Nanobody design against an osmoprotectant transport system ATP-binding protein

The target is an osmoprotectant transport system ATP-binding protein from Cytophagales, possibly a single domain of it: MDPLVLEHVYHTYNGQPALSDVSLRFHEKKITAVVGRSGSGKSTLLQVLNGMLRPGQGKVFFQGQPFDYSRAAALRLQMGYVIQGIGLFPHLTVAQNILINTRLQRSTSGADSLARMHLLMQLMNLPEAYGKKYPHELSGGEQQRVGICRALLPNPTVLLMDEPLGALDSITREDIQREILQLQQSEQRTVVIITHNPQEALALGDYIVVLEAGKVLQYDTKENVLKSPANALVERLTTTRSV

The starting nanobody, numbered sequentially along its chain: QVQLVESGGGLVQAGGSLRLSCAVSGRTSSIHAVGWFRQAPGKEREFVAGISWRSGSSYVADSAKGRFTISRDNAKNSVYLQMDSLKPEDTALYYCAATIFNYSPSSANPDAYDYWGQGTQVTVSS

Folding the sequences together gives this model.
Amino acid sequence: MDPLVLEHVYHTYNGQPALSDVSLRFHEKKITAVVGRSGSGKSTLLQVLNGMLRPGQGKVFFQGQPFDYSRAAALRLQMGYVIQGIGLFPHLTVAQNILINTRLQRSTSGADSLARMHLLMQLMNLPEAYGKKYPHELSGGEQQRVGICRALLPNPTVLLMDEPLGALDSITREDIQREILQLQQSEQRTVVIITHNPQEALALGDYIVVLEAGKVLQYDTKENVLKSPANALVERLTTTRSV
Amino acid sequence: QVQLVESGGGLVQAGGSLRLSCAVSGRTSSIHAVGWFRQAPGKEREFVAGISWRSGSSYVADSAKGRFTISRDNAKNSVYLQMDSLKPEDTALYYCAATIFNYSPSSANPDAYDYWGQGTQVTVSS
């Protein structure tokens, strides 16, 4: 069962279209990468997916049921979120950052959470000793790995990534991309990546969504998008470097 | 919610032509694209052609390019597959399929399509 489904979603701001007829299903246990330029509707789509925005028209389903906006905060706890700015608490250690969401859950075993933290740190190539460090003692890439561990600690149904590798150098970006793919092989889950960078989308996605001016220009497996681009704009976005 | 009924199949000699029809009923306004697939005995289901419901943009698979044409008539809620220069290897059960999701008409993956017809048999004799 696909955990996120949008059917005929429209949204406007002051009469200006932000999303037009967006109908997407985020395939279970697959990475879907949404690529688009500034003004494409990426941010609006992300807000629809995480329940922060009720679309003006259309339907949104989470785990086969209509999204209940009266319970949106509780539903968001079932989602992991990796933000562009990393967002670690500077006064907390790495371990405290990764475990932060366990304080928000009603029944959580401390031993189970610690075991999961160590597993995630191992999968992301973070030494166990780093658990005692503070964010300022880490590189940007190490901080981003911590942010990914934090998002995955509660074992969410859906992982949403908003520009996850934007400020990293090319070597670190490639390393973390490989680690994300290896993690996906170990713990398959539904992942949605929002990015302006076509190379990031092609590196990570099983499925590609090309978004422009609020409309889906193409949506398919990575292989088919590369083999049969729907138009010249899609071809240009998928064969050129990030703008 | 959406129902698809194929027609127009039959027996034809090699080099001949057939026109398949796919009548779409139910919530037709929700449909984004319709595709034709075929399955020969003992083989996997193969994409043949697809068409966007709204724009009319179409795609024909390489195996049928130049010989098959896909078209639509939204006033009649129908999609047609015109098959010319038929070959014995075109013998198969032909299905139409529909999706409400924003997949392109070139999507060859059967999992992109949620509504399927029962199929119509096309047999091309040598």

All structures and effects on binding described here are computed predictions, not measurements.

Step 1. Pro105Val replaces a proline in the binder's CDR3 that makes no consistent contact with the target. The variant is expected to be a stronger binder than the starting design and becomes the reference, the best design so far, on which further swaps are made. Val105 also stays clear of the target, but its neighbour Ser104 gains a hydrogen bond to target Gln218 and now rests against target Asp220. The effect is probably indirect: proline restricts the backbone, and removing it may let this stretch of the loop settle closer to the target.

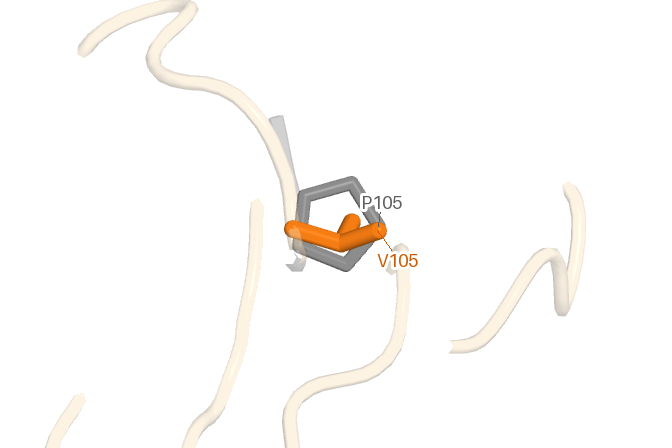
Pro105Val, with the old side chain in gray and the new one in orange; target residues, blue in the close-ups, are too distant to be drawn here. Dashes in these pictures mark polar contacts in a single prediction; some don't hold up in repeat predictions, and the text doesn't count them.

Step 2. Pro110Glu exchanges another CDR3 proline with no lasting hold on the target. Predicted binding is essentially unchanged, and the reference keeps Pro110. The glutamate finds no partner either, so its charge apparently has little to attract or repel. Freeing the backbone from a proline does not seem to help everywhere in this loop.

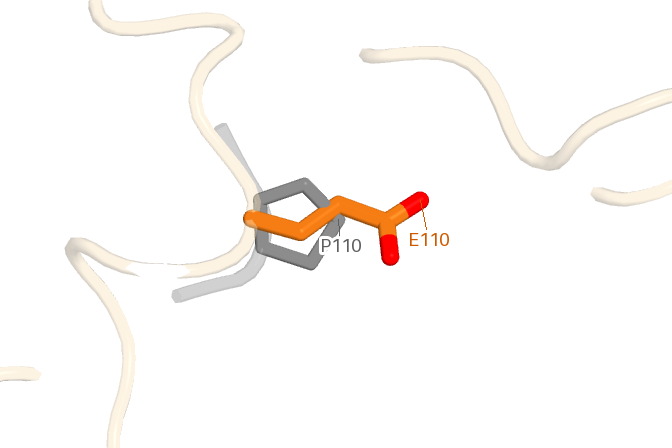
Pro110Glu, with no target residue near enough to be drawn.

Step 3. Tyr59Trp enlarges an aromatic residue of the binder's CDR2 that only grazes target Ser228. The variant is predicted to bind about as well as the reference, so Tyr59 stays. Tryptophan lies more fully against Ser228, which sits in a target loop. A small polar residue offers little nonpolar surface to bury, which may be why the closer contact adds nothing evident.

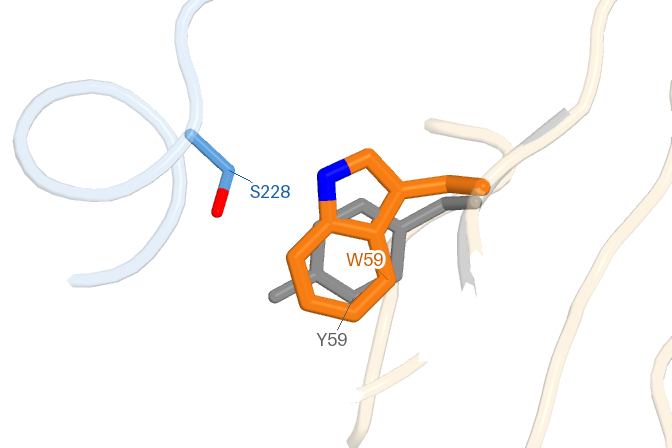
Tyr59Trp beside target Ser228.

Step 4. Ser104Ala removes the hydroxyl from a CDR3 serine that hydrogen-bonds to target Gln218, pairs backbone to backbone with Tyr219 and rests against Asp220, all on one strand. The result is a predicted loss, and the swap is dropped. Alanine preserves the backbone pairing and the contact with Asp220, but the bond to Gln218 goes, as does the one from binder Ser107 to Asp220. The hydroxyl probably serves both as a direct link and as a support for the nearby loop.

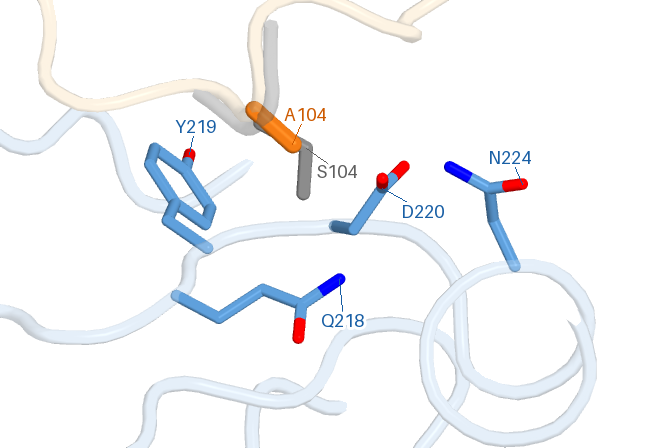
Ser104Ala with target Gln218, Tyr219, Asp220 and Asn224.

Step 5. Asp111His alters a CDR3 residue whose backbone accepts a hydrogen bond from target Arg25. No clear change in binding is predicted, and the reference stands. His111 only brushes Arg25, without the backbone bond. Neither that bond nor the aspartate's negative charge appears to contribute much.

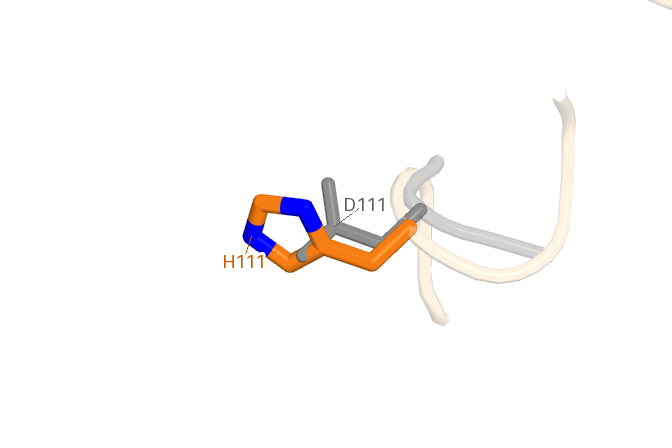
Asp111His, with no target residue within drawing range.

Step 6. Tyr103His puts a smaller ring in place of a CDR3 tyrosine that hydrogen-bonds to target Arg25, His27 and Tyr219 and lies against Tyr219. This design is predicted to bind worse and is set aside. Histidine still touches Tyr219 and bonds to its backbone, but the links to Arg25 and His27 are gone. Next door, binder Ser104 loses its contacts with Gln218, Tyr219 and Asp220. The length of tyrosine, with its hydroxyl at the tip, seems necessary to span these separate parts of the target and keep the following residue seated.

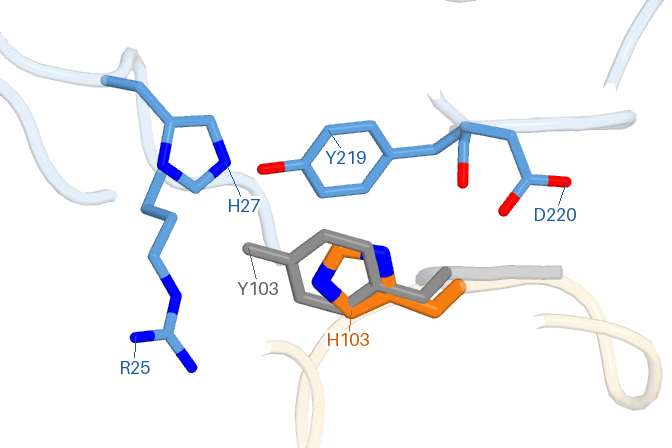
Tyr103His with target Arg25, His27, Tyr219 and Asp220.

Step 7. Ala108Pro introduces a proline at a CDR3 position where alanine has no persistent contact with the target. The swap brings a predicted gain, and the reference now carries Val105 and Pro108. The proline ring sits against Asn224, in a target helix. It may help by adding this contact, by stiffening the loop in a suitable shape, or both. Taken with step 1, this suggests that the value of a proline depends on exactly where it falls.

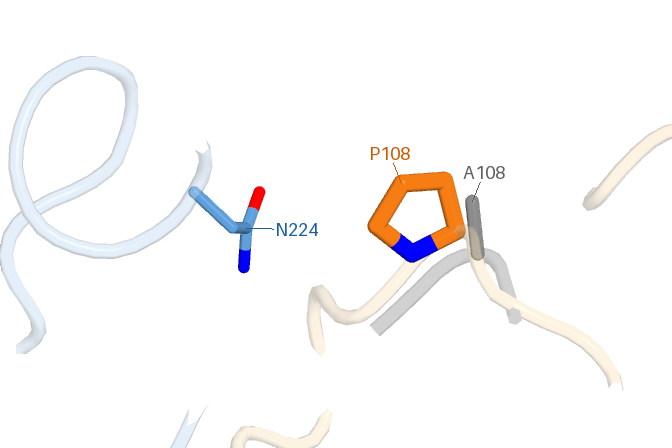
Ala108Pro next to target Asn224.

Step 8. Ala112His places a larger, polar side chain at a CDR3 position that only skims target Arg25. The new design is expected to be a stronger binder, and His112 joins the reference. The histidine reaches Tyr207, on a target strand, lying against it and forming a hydrogen bond. Elsewhere, binder Phe101 picks up a contact with target Glu7, while binder Tyr103 no longer leans on Arg25. The likely source of the gain is the imidazole ring, which can offer tyrosine both a flat surface and a polar partner that alanine cannot.

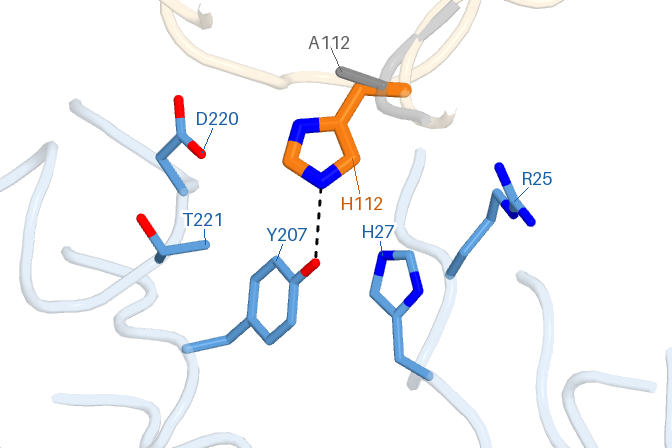
Ala112His with target Arg25, His27, Tyr207, Asp220 and Thr221.

Step 9. Phe101Asn trades a large aromatic side chain for a small polar one, at a CDR3 position that covers target Val5, Glu7, Ser23, Leu24 and Arg25. The predicted loss is large, and Phe101 is retained. The variant cannot be placed on the target with confidence, so nothing reliable can be said about the asparagine's contacts. Phenylalanine probably anchors the loop by covering Val5 and the nonpolar parts of the surrounding strand residues, a surface that asparagine is too small and too polar to shield.

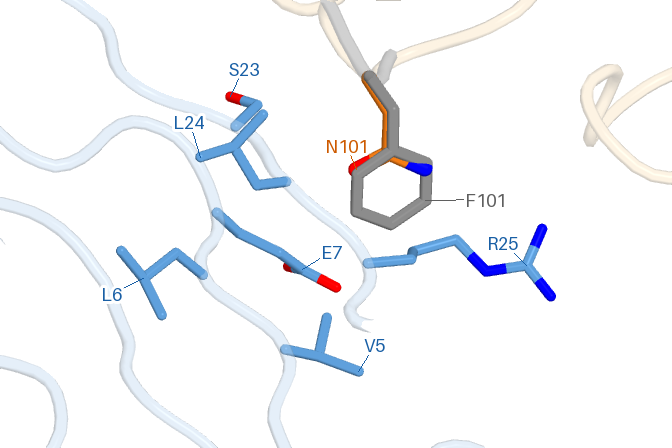
Phe101Asn, with the variant laid onto the earlier design's pose, among target Val5, Leu6, Glu7, Ser23, Leu24 and Arg25.

Step 10. His112Asn changes the CDR3 histidine that rests on target Tyr207 and hydrogen-bonds to it. A weaker binder is expected, so the reference keeps histidine. Asn112 misses Tyr207 and makes only glancing contact with target His27 and Asp220. A salt bridge appears between Arg54, in the binder's CDR2, and target Asp21, but does not make up the difference. Since both alanine and asparagine fall short of histidine, the position seems to need reach and a ring as well as hydrogen-bonding ability.

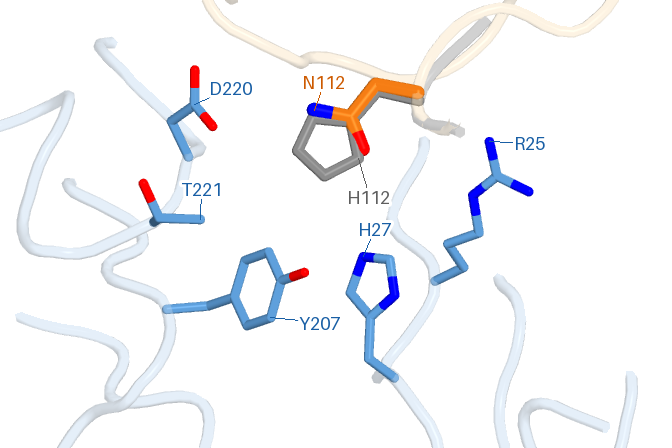
His112Asn with target Arg25, His27, Tyr207, Asp220 and Thr221.

Step 11. Asp111Val returns to the CDR3 aspartate whose backbone bonds to target Arg25, this time with a nonpolar replacement. Predicted binding holds level, and the swap is not adopted. Valine keeps the backbone bond, binder Arg54 forms a salt bridge with target Asp21, and binder Phe101 slips off target Glu7. With aspartate, histidine and valine all faring alike, the side chain here appears to matter little.

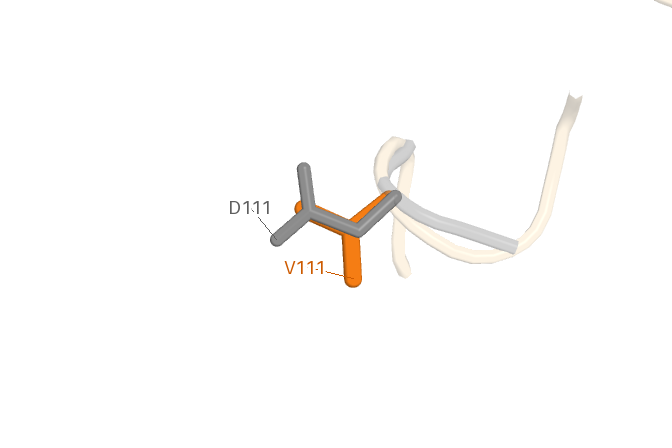
Asp111Val, with no target residue close enough to show.

Step 12. Ser106Leu substitutes a bulky nonpolar residue for a CDR3 serine that hydrogen-bonds to target Asn224. The variant is predicted to bind worse, leaving the reference as it is. Leucine lies against target Ser228 instead, and the bond to Asn224 is lost. Binder Phe101 also loses touch with target Glu7, and Arg27 in the binder's CDR1 comes close to the likewise positive target Lys59. A small hydroxyl probably suits this polar spot better, though the repulsion between those charges may share the blame.

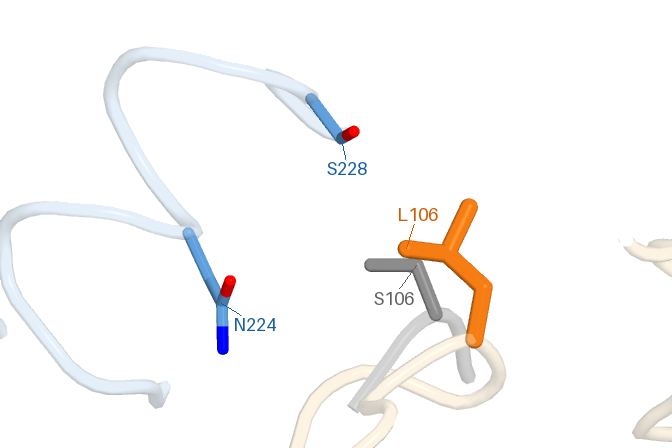
Ser106Leu with target Asn224 and Ser228.

Step 13. Ser107Thr adds a methyl group to the CDR3 serine that hydrogen-bonds to target Asp220. The outcome is a predicted loss, and serine stays. Although threonine still has a hydroxyl, it makes only faint contact with Asp220 and Asn224. Other links go too: binder Ser106 to target Asn224, binder Asn102 to the backbone of target Asp21, and binder Phe101 to target Glu7. The branched side chain may not fit in the orientation that serine uses, shifting the loop enough to disturb residues some way off.

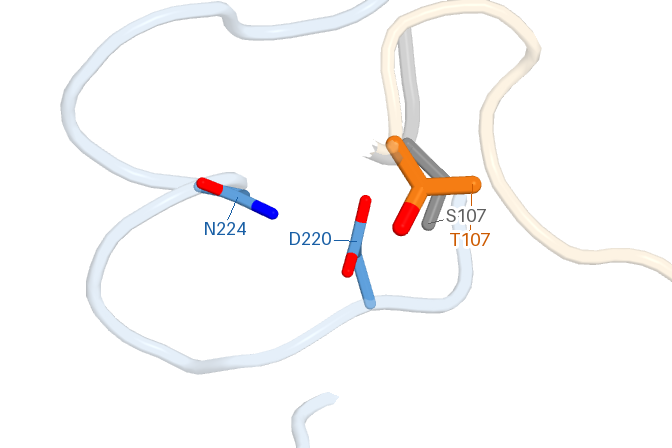
Ser107Thr with target Asp220 and Asn224.

Step 14. Tyr59Thr shrinks the CDR2 tyrosine, which in the current reference lies against target Ser228 and hydrogen-bonds to it. The variant is expected to bind much as before, and Tyr59 remains. Threonine has no regular contact with the target. As neither enlarging this residue nor shrinking it makes a clear difference, the contact with Ser228 looks dispensable.

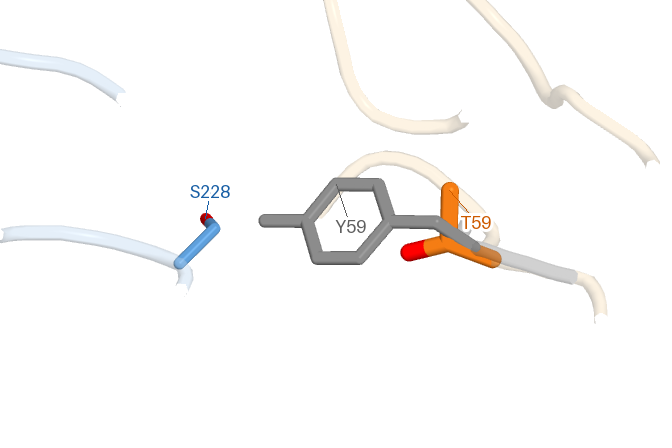
Tyr59Thr near target Ser228.

Step 15. Asn102Leu replaces an amide with a nonpolar side chain of similar size. This CDR3 asparagine hydrogen-bonds to the backbone of target Asp21 and Ser23, pairs its own backbone with Ser23, and touches Ser23 and Val216. The variant is expected to be a weaker binder and is not kept. Leucine retains the backbone pairing and fits against Val22, Ser23 and Val216, but cannot form the side-chain hydrogen bonds. Binder Arg54 gains a salt bridge to target Asp21, while binder Phe101 loses its contact with target Glu7. The backbone groups along this target strand probably need a polar partner, and extra nonpolar contact is a poor substitute.

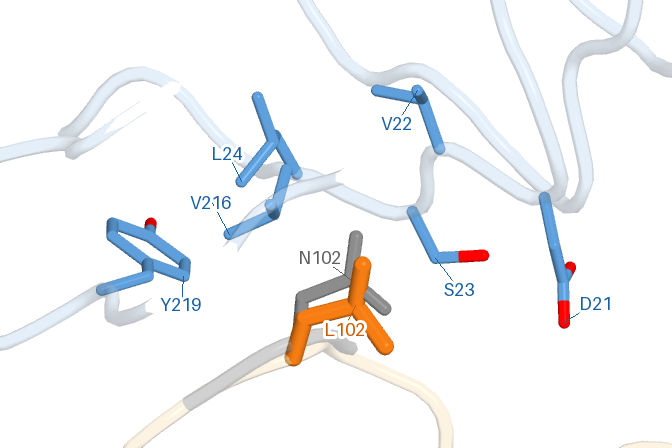
Asn102Leu with target Asp21, Val22, Ser23, Leu24, Val216 and Tyr219.

The best design overall is the reference from step 8, Pro105Val/Ala108Pro/Ala112His. It is predicted to bind far better than the starting nanobody, and its interface is modelled with confidence.

Its sequence is: QVQLVESGGGLVQAGGSLRLSCAVSGRTSSIHAVGWFRQAPGKEREFVAGISWRSGSSYVADSAKGRFTISRDNAKNSVYLQMDSLKPEDTALYYCAATIFNYSVSSPNPDHYDYWGQGTQVTVSS

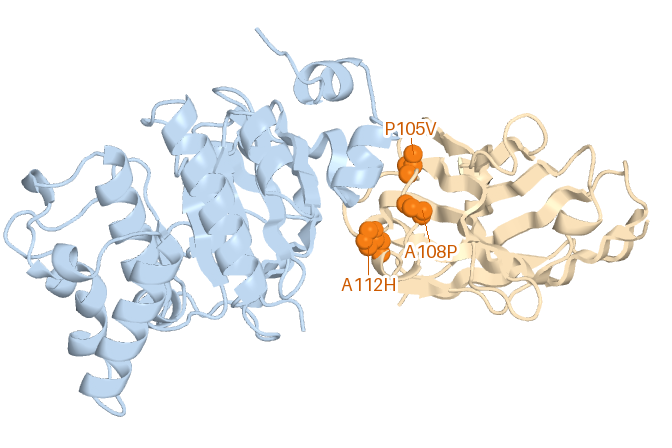
The whole final complex, with the target in pale blue, the binder in pale orange and the side chains that differ from the start as orange spheres.

For this target, the predictions favor a CDR3 that lies across the strands around Ser23 and Tyr219 and extends to Asn224 in the nearby helix. Binder position 101 wants a large hydrophobic ring, as in phenylalanine, over target Val5 and Ser23 to Arg25. Position 102 wants an amide that can bond to the target backbone, and position 103 a tyrosine long enough to link His27 and Tyr219. Small hydroxyl side chains suit binder positions 104, 106 and 107, where serines meet target Gln218, Asn224 and Asp220, respectively. Histidine at 112 extends the interface to target Tyr207. Valine is preferred to proline at 105, apparently for loop shape, while proline is preferred to alanine at 108, against target Asn224.

The predictions argue against shrinking the rings at binder positions 101, 103 and 112, replacing the polar side chains at 102, 104 and 106 with nonpolar ones, or adding even a methyl branch at 107. Positions 59, 110 and 111 tolerate the swaps tried, without a predicted gain.